# Designing a minibinder for an Abyssicoccus albus acetyltransferase

This site on a GNAT family acetyltransferase from Abyssicoccus albus poses a problem of mixed chemistry. Aromatic and aliphatic side chains lie among glutamates, lysines and exposed loop backbone, so a binder has to cover greasy surface without leaving buried polar groups unpaired.

Target sequence: MVIDKLVKEMLNEQQICSEINYAIYQEMIQFELKEKFGRLYYILNDTGNQLISIMYVIFKPIEPCWYIKFSWTNPTYRNKGYHKRLKVEFESWVKNHSQHKLIKTEVSSTNDLMISLNQKGGYKIKKSIMYKNMND

Starting minibinder, 69 residues: MKFTFEIERRRLDDDDGDRDIYRVEVRAGDNVQFLLVPATISEEEFRRKLKKKTTWSEVLRLYYKLALQ

Predicted structure:
Amino acid sequence: MVIDKLVKEMLNEQQICSEINYAIYQEMIQFELKEKFGRLYYILNDTGNQLISIMYVIFKPIEPCWYIKFSWTNPTYRNKGYHKRLKVEFESWVKNHSQHKLIKTEVSSTNDLMISLNQKGGYKIKKSIMYKNMND
Amino acid sequence: MKFTFEIERRRLDDDDGDRDIYRVEVRAGDNVQFLLVPATISEEEFRRKLKKKTTWSEVLRLYYKLALQ
């Protein structure tokens, strides 16, 4: 249930919805989890039949760092601290159990709330991506 | 499954120092994934190892093996 939902939401965000892409993401995530290069954090409701929030992180060896690759919170549960609970648990694990202490994430420049929350949580902006469309 | 690969050698310059890497585009149909691998082996040897892979798990295993050396 959880991995299936993760893959579906990742593909939905990228607007890529084919059976081959689903199978590739499933294989990739299963490999990463099995080999401990990926970690999956999630919250279910009290009955265990509904997924409230997911966070998937991967180790990027070239950086090196842990990277927050994907986050999703069910729309009816947004802005109630569920994503923060997952992030706090992940950060605690990095601090206490990981050799690599650097965490990276990417946040849209228009998501002022998430930028502010991350900065209050000790994240620093490392770089910005800028663009110019020469067709305008 | 059948993969196609495009490999480009690049210089990665960041806070952790200056390194030679391969930027690898891995394509299966519409799916395109990009990987960064330390250039610890020749491009010819890397292409030879990569061409033998038929699953994403095999590609990722090679990736982490090379990147974690």

All structures and binding effects here come from a prediction model, so treat them as plausible estimates rather than measurements. Each variant is compared with the parent sequence, the best design up to that point. Target residues are always labelled as such, and all others belong to the binder.

## 1. R19K

R19K leaves predicted affinity about the same, so the parent sequence stays. In strand 2, R19 hydrogen bonds to the backbone of target I62. Lysine keeps that bond and also reaches the backbone of target E63. Either long, positive side chain seems able to serve as the donor.

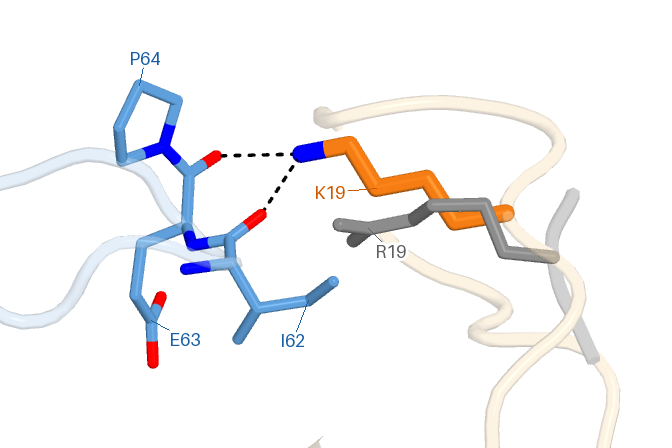
R19K beside target I62, E63 and P64, with the old side chain gray, the new one orange and target residues blue. Only one of the repeated predictions is pictured each time, with dashes for its possible hydrogen bonds; the description keeps to bonds found in a majority of the models.

## 2. D15E/T55A/R61V

D15E/T55A/R61V is a poorer predicted binder and is dropped. Loop residue 15 keeps its salt bridge to target K126, and position 61 in helix 2 still lies against target F31. Alanine at loop position 55, however, lacks the hydroxyl that bonded to target E27. That is a plausible cost, though the edits cannot be separated.

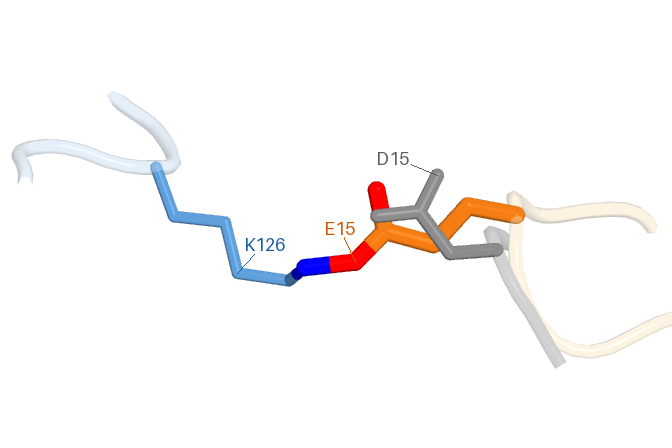
D15E next to target K126.

## 3. L68N

With L68N, predicted affinity is lower, and leucine stays. L68, near the end of helix 2, rests on target F37 and P61, while asparagine hardly reaches either. A polar amide is probably a poor substitute for leucine's hydrocarbon against these nonpolar rings.

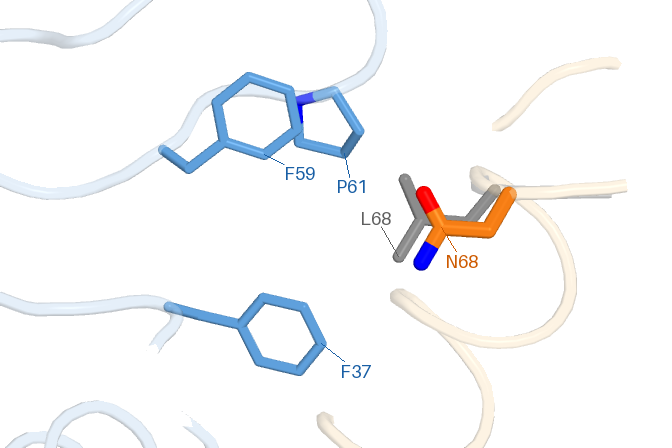
L68N with target F37, F59 and P61.

## 4. D14T/D30E/L36D

D14T/D30E/L36D gives a predicted gain and becomes the parent sequence. Loop residue D14 had no lasting contact, whereas threonine settles against target E63. Loop position 30 loses its faint contact with target N21, and position 36 in strand 3 largely withdraws from target I62. L12 now meets that isoleucine, and D15 pairs backbone to backbone with target E63, despite their like charges.

Removing the charge at 14 may let the acidic loop approach the target glutamate, but no edit is tested alone.

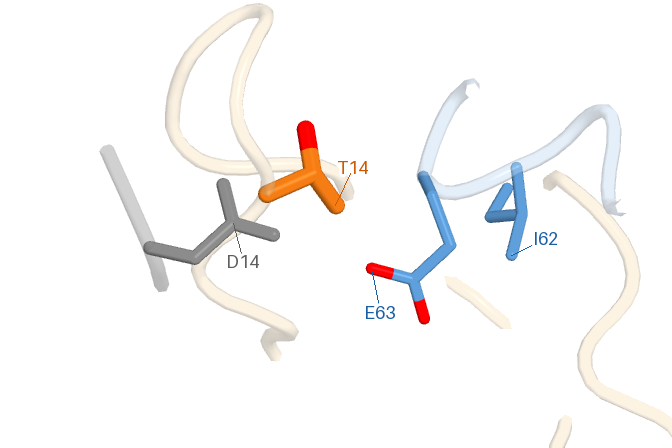
D14T beside target I62 and E63.

## 5. L12W/P38I/Y64M

L12W/P38I/Y64M brings a large predicted loss and is discarded. In the parent sequence, strand residues L12 and P38 touch target I62. Y64 in helix 2 sits among target F31, F37 and P61 and hydrogen bonds to the backbone of target F59. The variant cannot be placed reliably on the target, so its contacts are unknown. Losing tyrosine's ring and hydroxyl is one reasonable suspect.

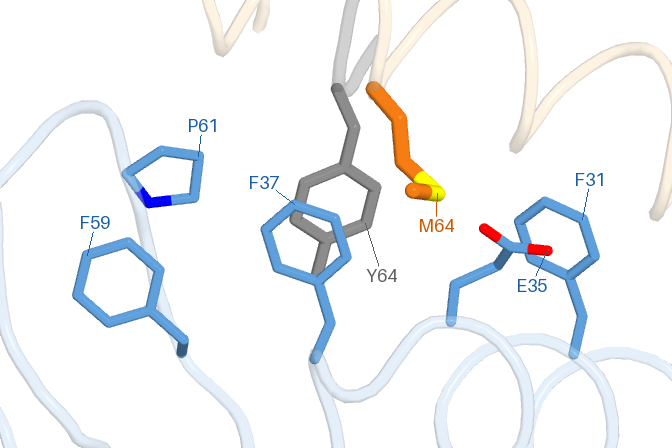
Y64M with target F31, E35, F37, F59 and P61.

## 6. D15E/L60R/Y64K

Predicted affinity is far lower for D15E/L60R/Y64K, which is not kept. Again, no trustworthy bound arrangement emerges. L60 in helix 2 had covered target M28 and F31, so charges at 60 and 64 would face largely nonpolar surface, where shedding their water is presumably costly. Lengthening D15 could also disturb its salt bridges to target K104 and K126.

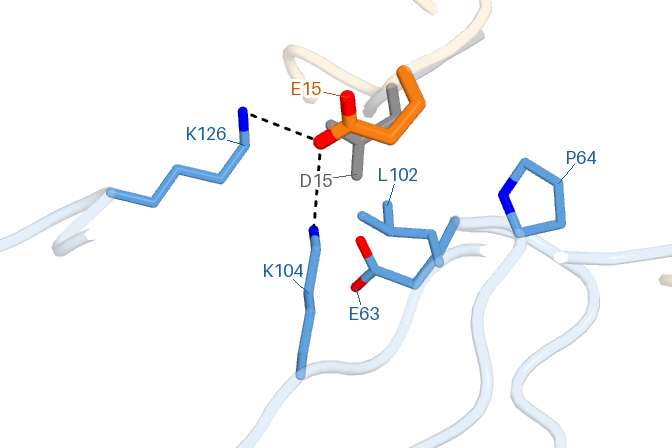
D15E among target E63, P64, L102, K104 and K126.

## 7. E8R/D15L/F46L

E8R/D15L/F46L is roughly neutral for predicted affinity, and the parent sequence stands. Positions 8 in strand 1 and 46 in helix 1 have no persistent target contact before or after. L15 gives up the salt bridges but lies against target C65, L102 and K126. Its backbone still bonds to target E63, as that of D16 now does. The new packing and backbone bonding may offset the lost charge pairing.

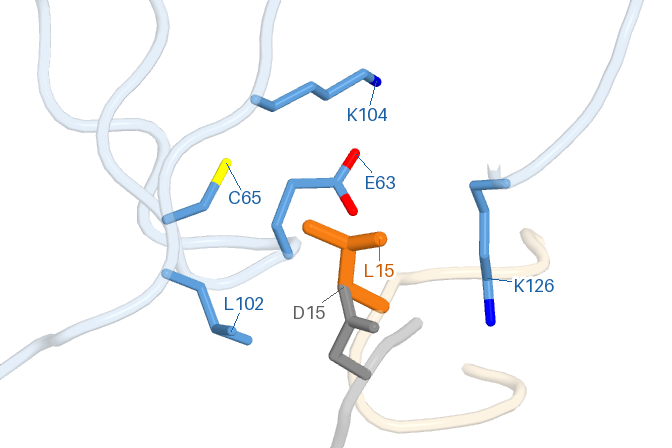
D15L among target E63, C65, L102, K104 and K126.

## 8. R19K/I21F/L60Y

R19K/I21F/L60Y is a much poorer predicted binder and is set aside. Positions 19 and 21 in strand 2 still engage target I62, and Y60 still meets target M28 and F31. Elsewhere, M1 leaves target I24, N31 loses its bond to target N21, and Q33 leaves target M28. Since R19K alone was neutral earlier, the bulkier aromatics may be levering the binder out of position.

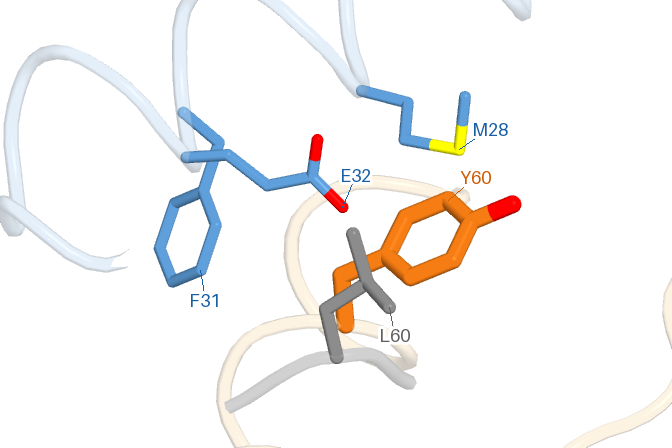
L60Y against target M28, F31 and E32.

## 9. M1E/D16T/R19E

The result for M1E/D16T/R19E is a predicted loss, so none of these edits carries forward. At the N-terminus, packing on target I24 gives way to a glancing contact with target I20. Loop residue 16 loosens from target P64, and E19 loses the bond to the target I62 backbone. Glutamate cannot donate a hydrogen bond to a carbonyl, which may explain part of the loss.

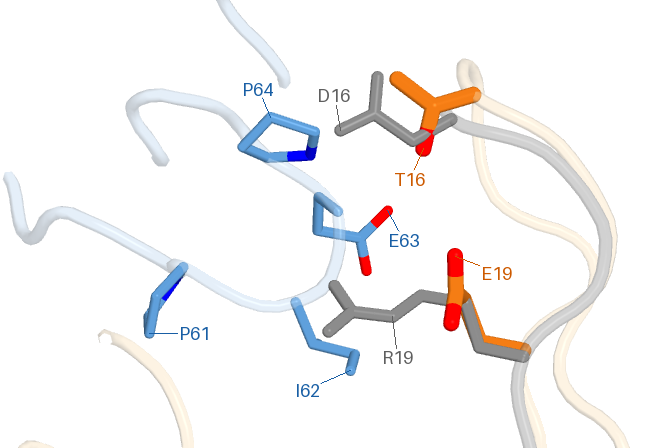
R19E and D16T along target P61, I62, E63 and P64.

## 10. E8R/A28F/T55S

E8R/A28F/T55S has lower predicted affinity and is dropped. In strand 2, A28 only grazed target I24, while phenylalanine covers target I20 and I24. N31 gains packing on target N21, but Q33 parts from target M28. Position 55 stays marginal to target E27, and position 8 still has no partner. These contacts do not clearly explain the result.

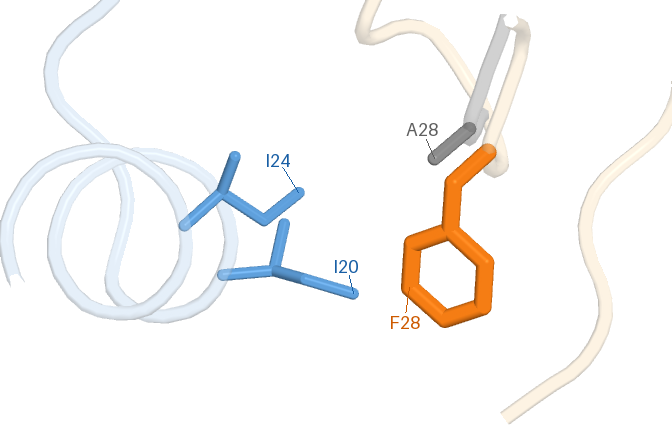
A28F beside target I20 and I24.

## 11. A67L

A67L alone causes a large predicted loss, so alanine stays. A67 in helix 2 sits against target P61. Leucine reaches target I62 as well, but Y63 comes off target P61, Y64 loses its bond to the target F59 backbone, and M1 leaves target I24. The likely reading is that this spot has little spare room, and a larger side chain displaces the helix.

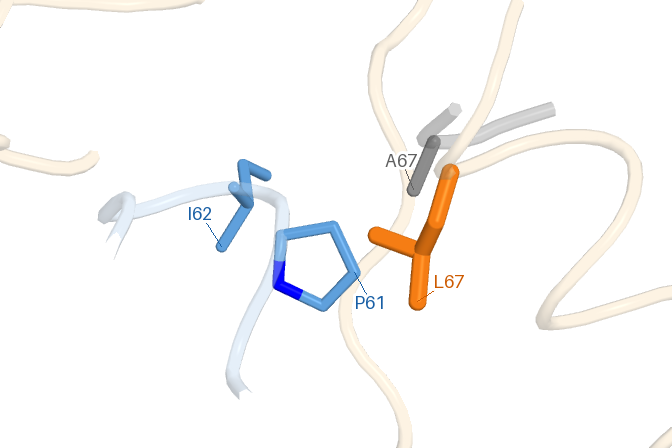
A67L against target P61 and I62.

## 12. R19K/N31G/Q33E

Predicted affinity is higher with R19K/N31G/Q33E, the new parent sequence. In strand 3, Q33 simply leaned on target M28. Glutamate adds a salt bridge to target K69, along with a hydrogen bond and packing against target Y25. G31 gives up asparagine's bond to target N21 and its contact with target I24, but A28 picks up those partners. K19 keeps arginine's contacts, M1 gains target I20, and Y64 slips off target F31.

The new charge pair is an attractive explanation, although glycine may also help by letting the strands resettle.

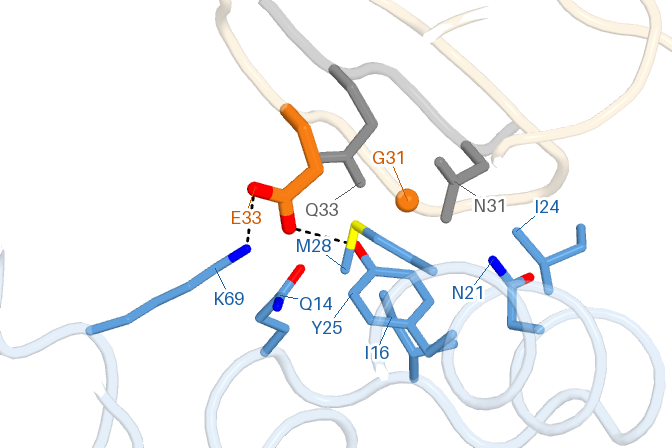
Q33E and N31G with target N21, I24, Y25, M28 and K69.

## 13. L12K

L12K is a better predicted binder and takes over as the parent sequence. This strand 1 position trades packing on target I62 for a salt bridge with target E63, while A28 loses its backbone bond to target N21. A positive charge probably suits this spot because the binder also places acidic D15 and D36 near that glutamate.

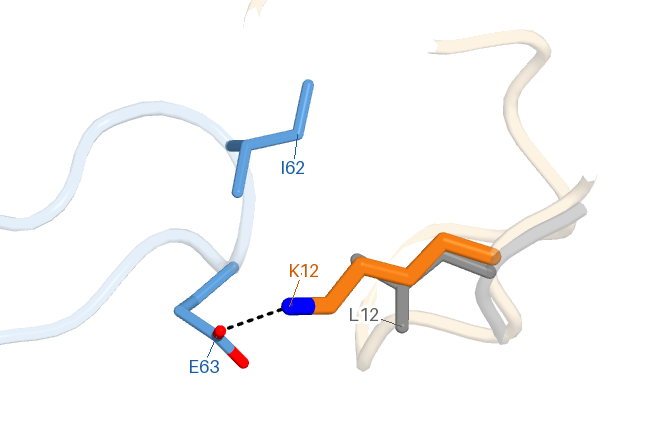
L12K beside target I62 and E63.

## 14. K19L/D36I/Y64M

For K19L/D36I/Y64M, predicted affinity is far lower, and the parent sequence is retained. I36 still touches target I62, but L19 cannot make lysine's bond to that residue's backbone, and I21 loses contact with it too. M64 lies against target F31, E35 and F37, giving up target P61 and the bond to target F59. Removing these hydrogen bond donors plausibly loosens the hold on the target's strand and loop.

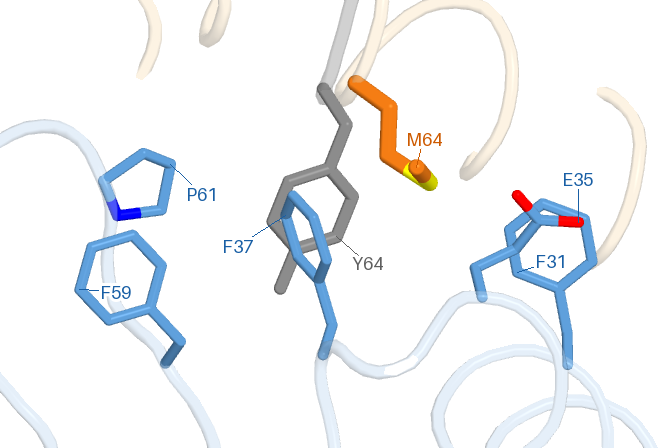
Y64M among target F31, E35, F37, F59 and P61.

## 15. M1F/T14Y/D36Y

A large predicted loss follows M1F/T14Y/D36Y, which is discarded. F1 keeps target I20 and I24, and Y36 keeps target I62, but Y14 loses threonine's contact with target E63. That glutamate also loses its backbone pairing with D15 and its salt bridge with K12, which turns to the backbone of target I62 and E63. D13 gains a salt bridge to target K127. The added bulk seems to rearrange the binder's loop, though the responsible ring is unclear.

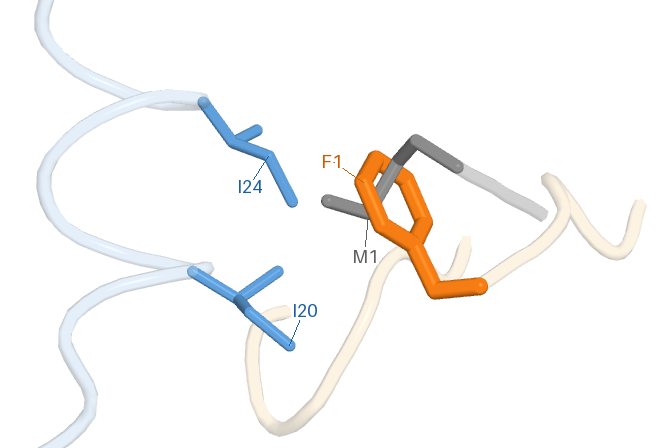
M1F next to target I20 and I24.

## 16. E30D/E33P/W56F

E30D/E33P/W56F makes a far poorer predicted binder and is not adopted. D30 keeps target I16 and N21 and adds bonds to the backbone of target C17 and S18. F56 in helix 2 retains tryptophan's partners, target I24, E27 and M28. P33, however, loses target Y25 and K69, and D36 leaves target I62. Proline removes the carboxylate and may distort strand 3, which could outweigh the new hydrogen bonds.

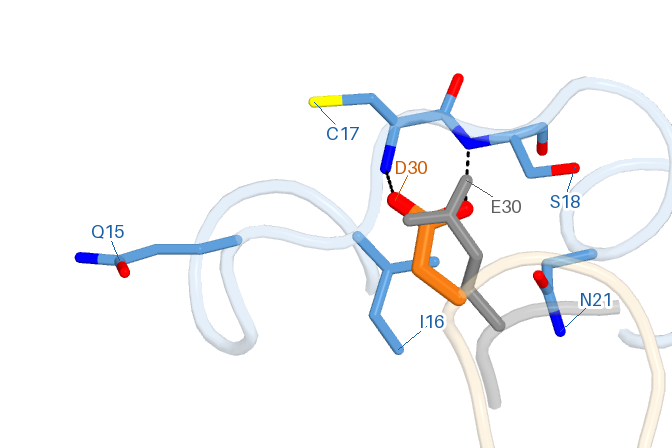
E30D with target Q15, I16, C17, S18 and N21.

## What the predictions favor

The best design is variant 13, which carries L12K/D14T/R19K/D30E/N31G/Q33E/L36D. Its predicted affinity is far higher than that of the start, and its interface is modelled with confidence.

Final sequence: MKFTFEIERRRKDTDDGDKDIYRVEVRAGEGVEFLDVPATISEEEFRRKLKKKTTWSEVLRLYYKLALQ

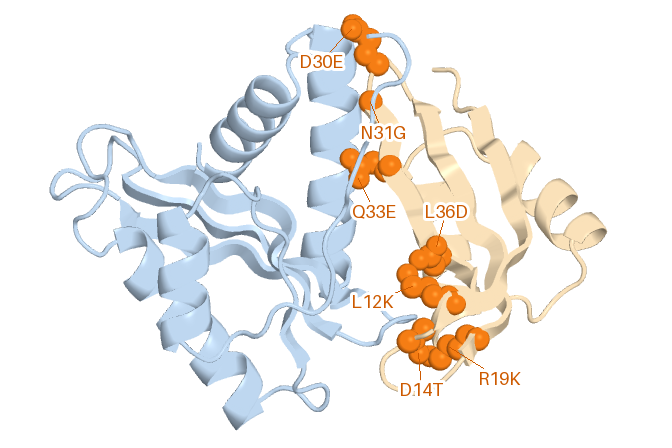
The final complex, with the target pale blue, the binder pale orange and side chains that differ from the start shown as orange spheres.

Helix 2 carries the hydrophobic core of the interface. W56 covers target I24 and M28, L60 meets target F31, and Y64, A67 and L68 gather around target P61. Single edits support a small residue at 67 and a nonpolar one at 68. The predictions also favor leucine at 60 and tyrosine at 64, although these were only replaced alongside other edits.

Around that core, the predictions favor matched polar groups: lysine at 12 for target E63, and lysine or arginine at 19 for the target I62 backbone. Glutamate at 33, facing target Y25 and K69, and a small, uncharged threonine at 14 arrived in favorable combinations, so their individual value is less certain. Position 15 appears to accept either aspartate or leucine.

The predictions argue against charges at 60 and 64, extra bulk at 67, and removing the donors that reach the target's backbone. Variants with new aromatic rings at previously smaller positions also consistently show predicted losses. An edited residue can keep or gain contacts while the rest of the interface loses them, so check the whole interface after each edit.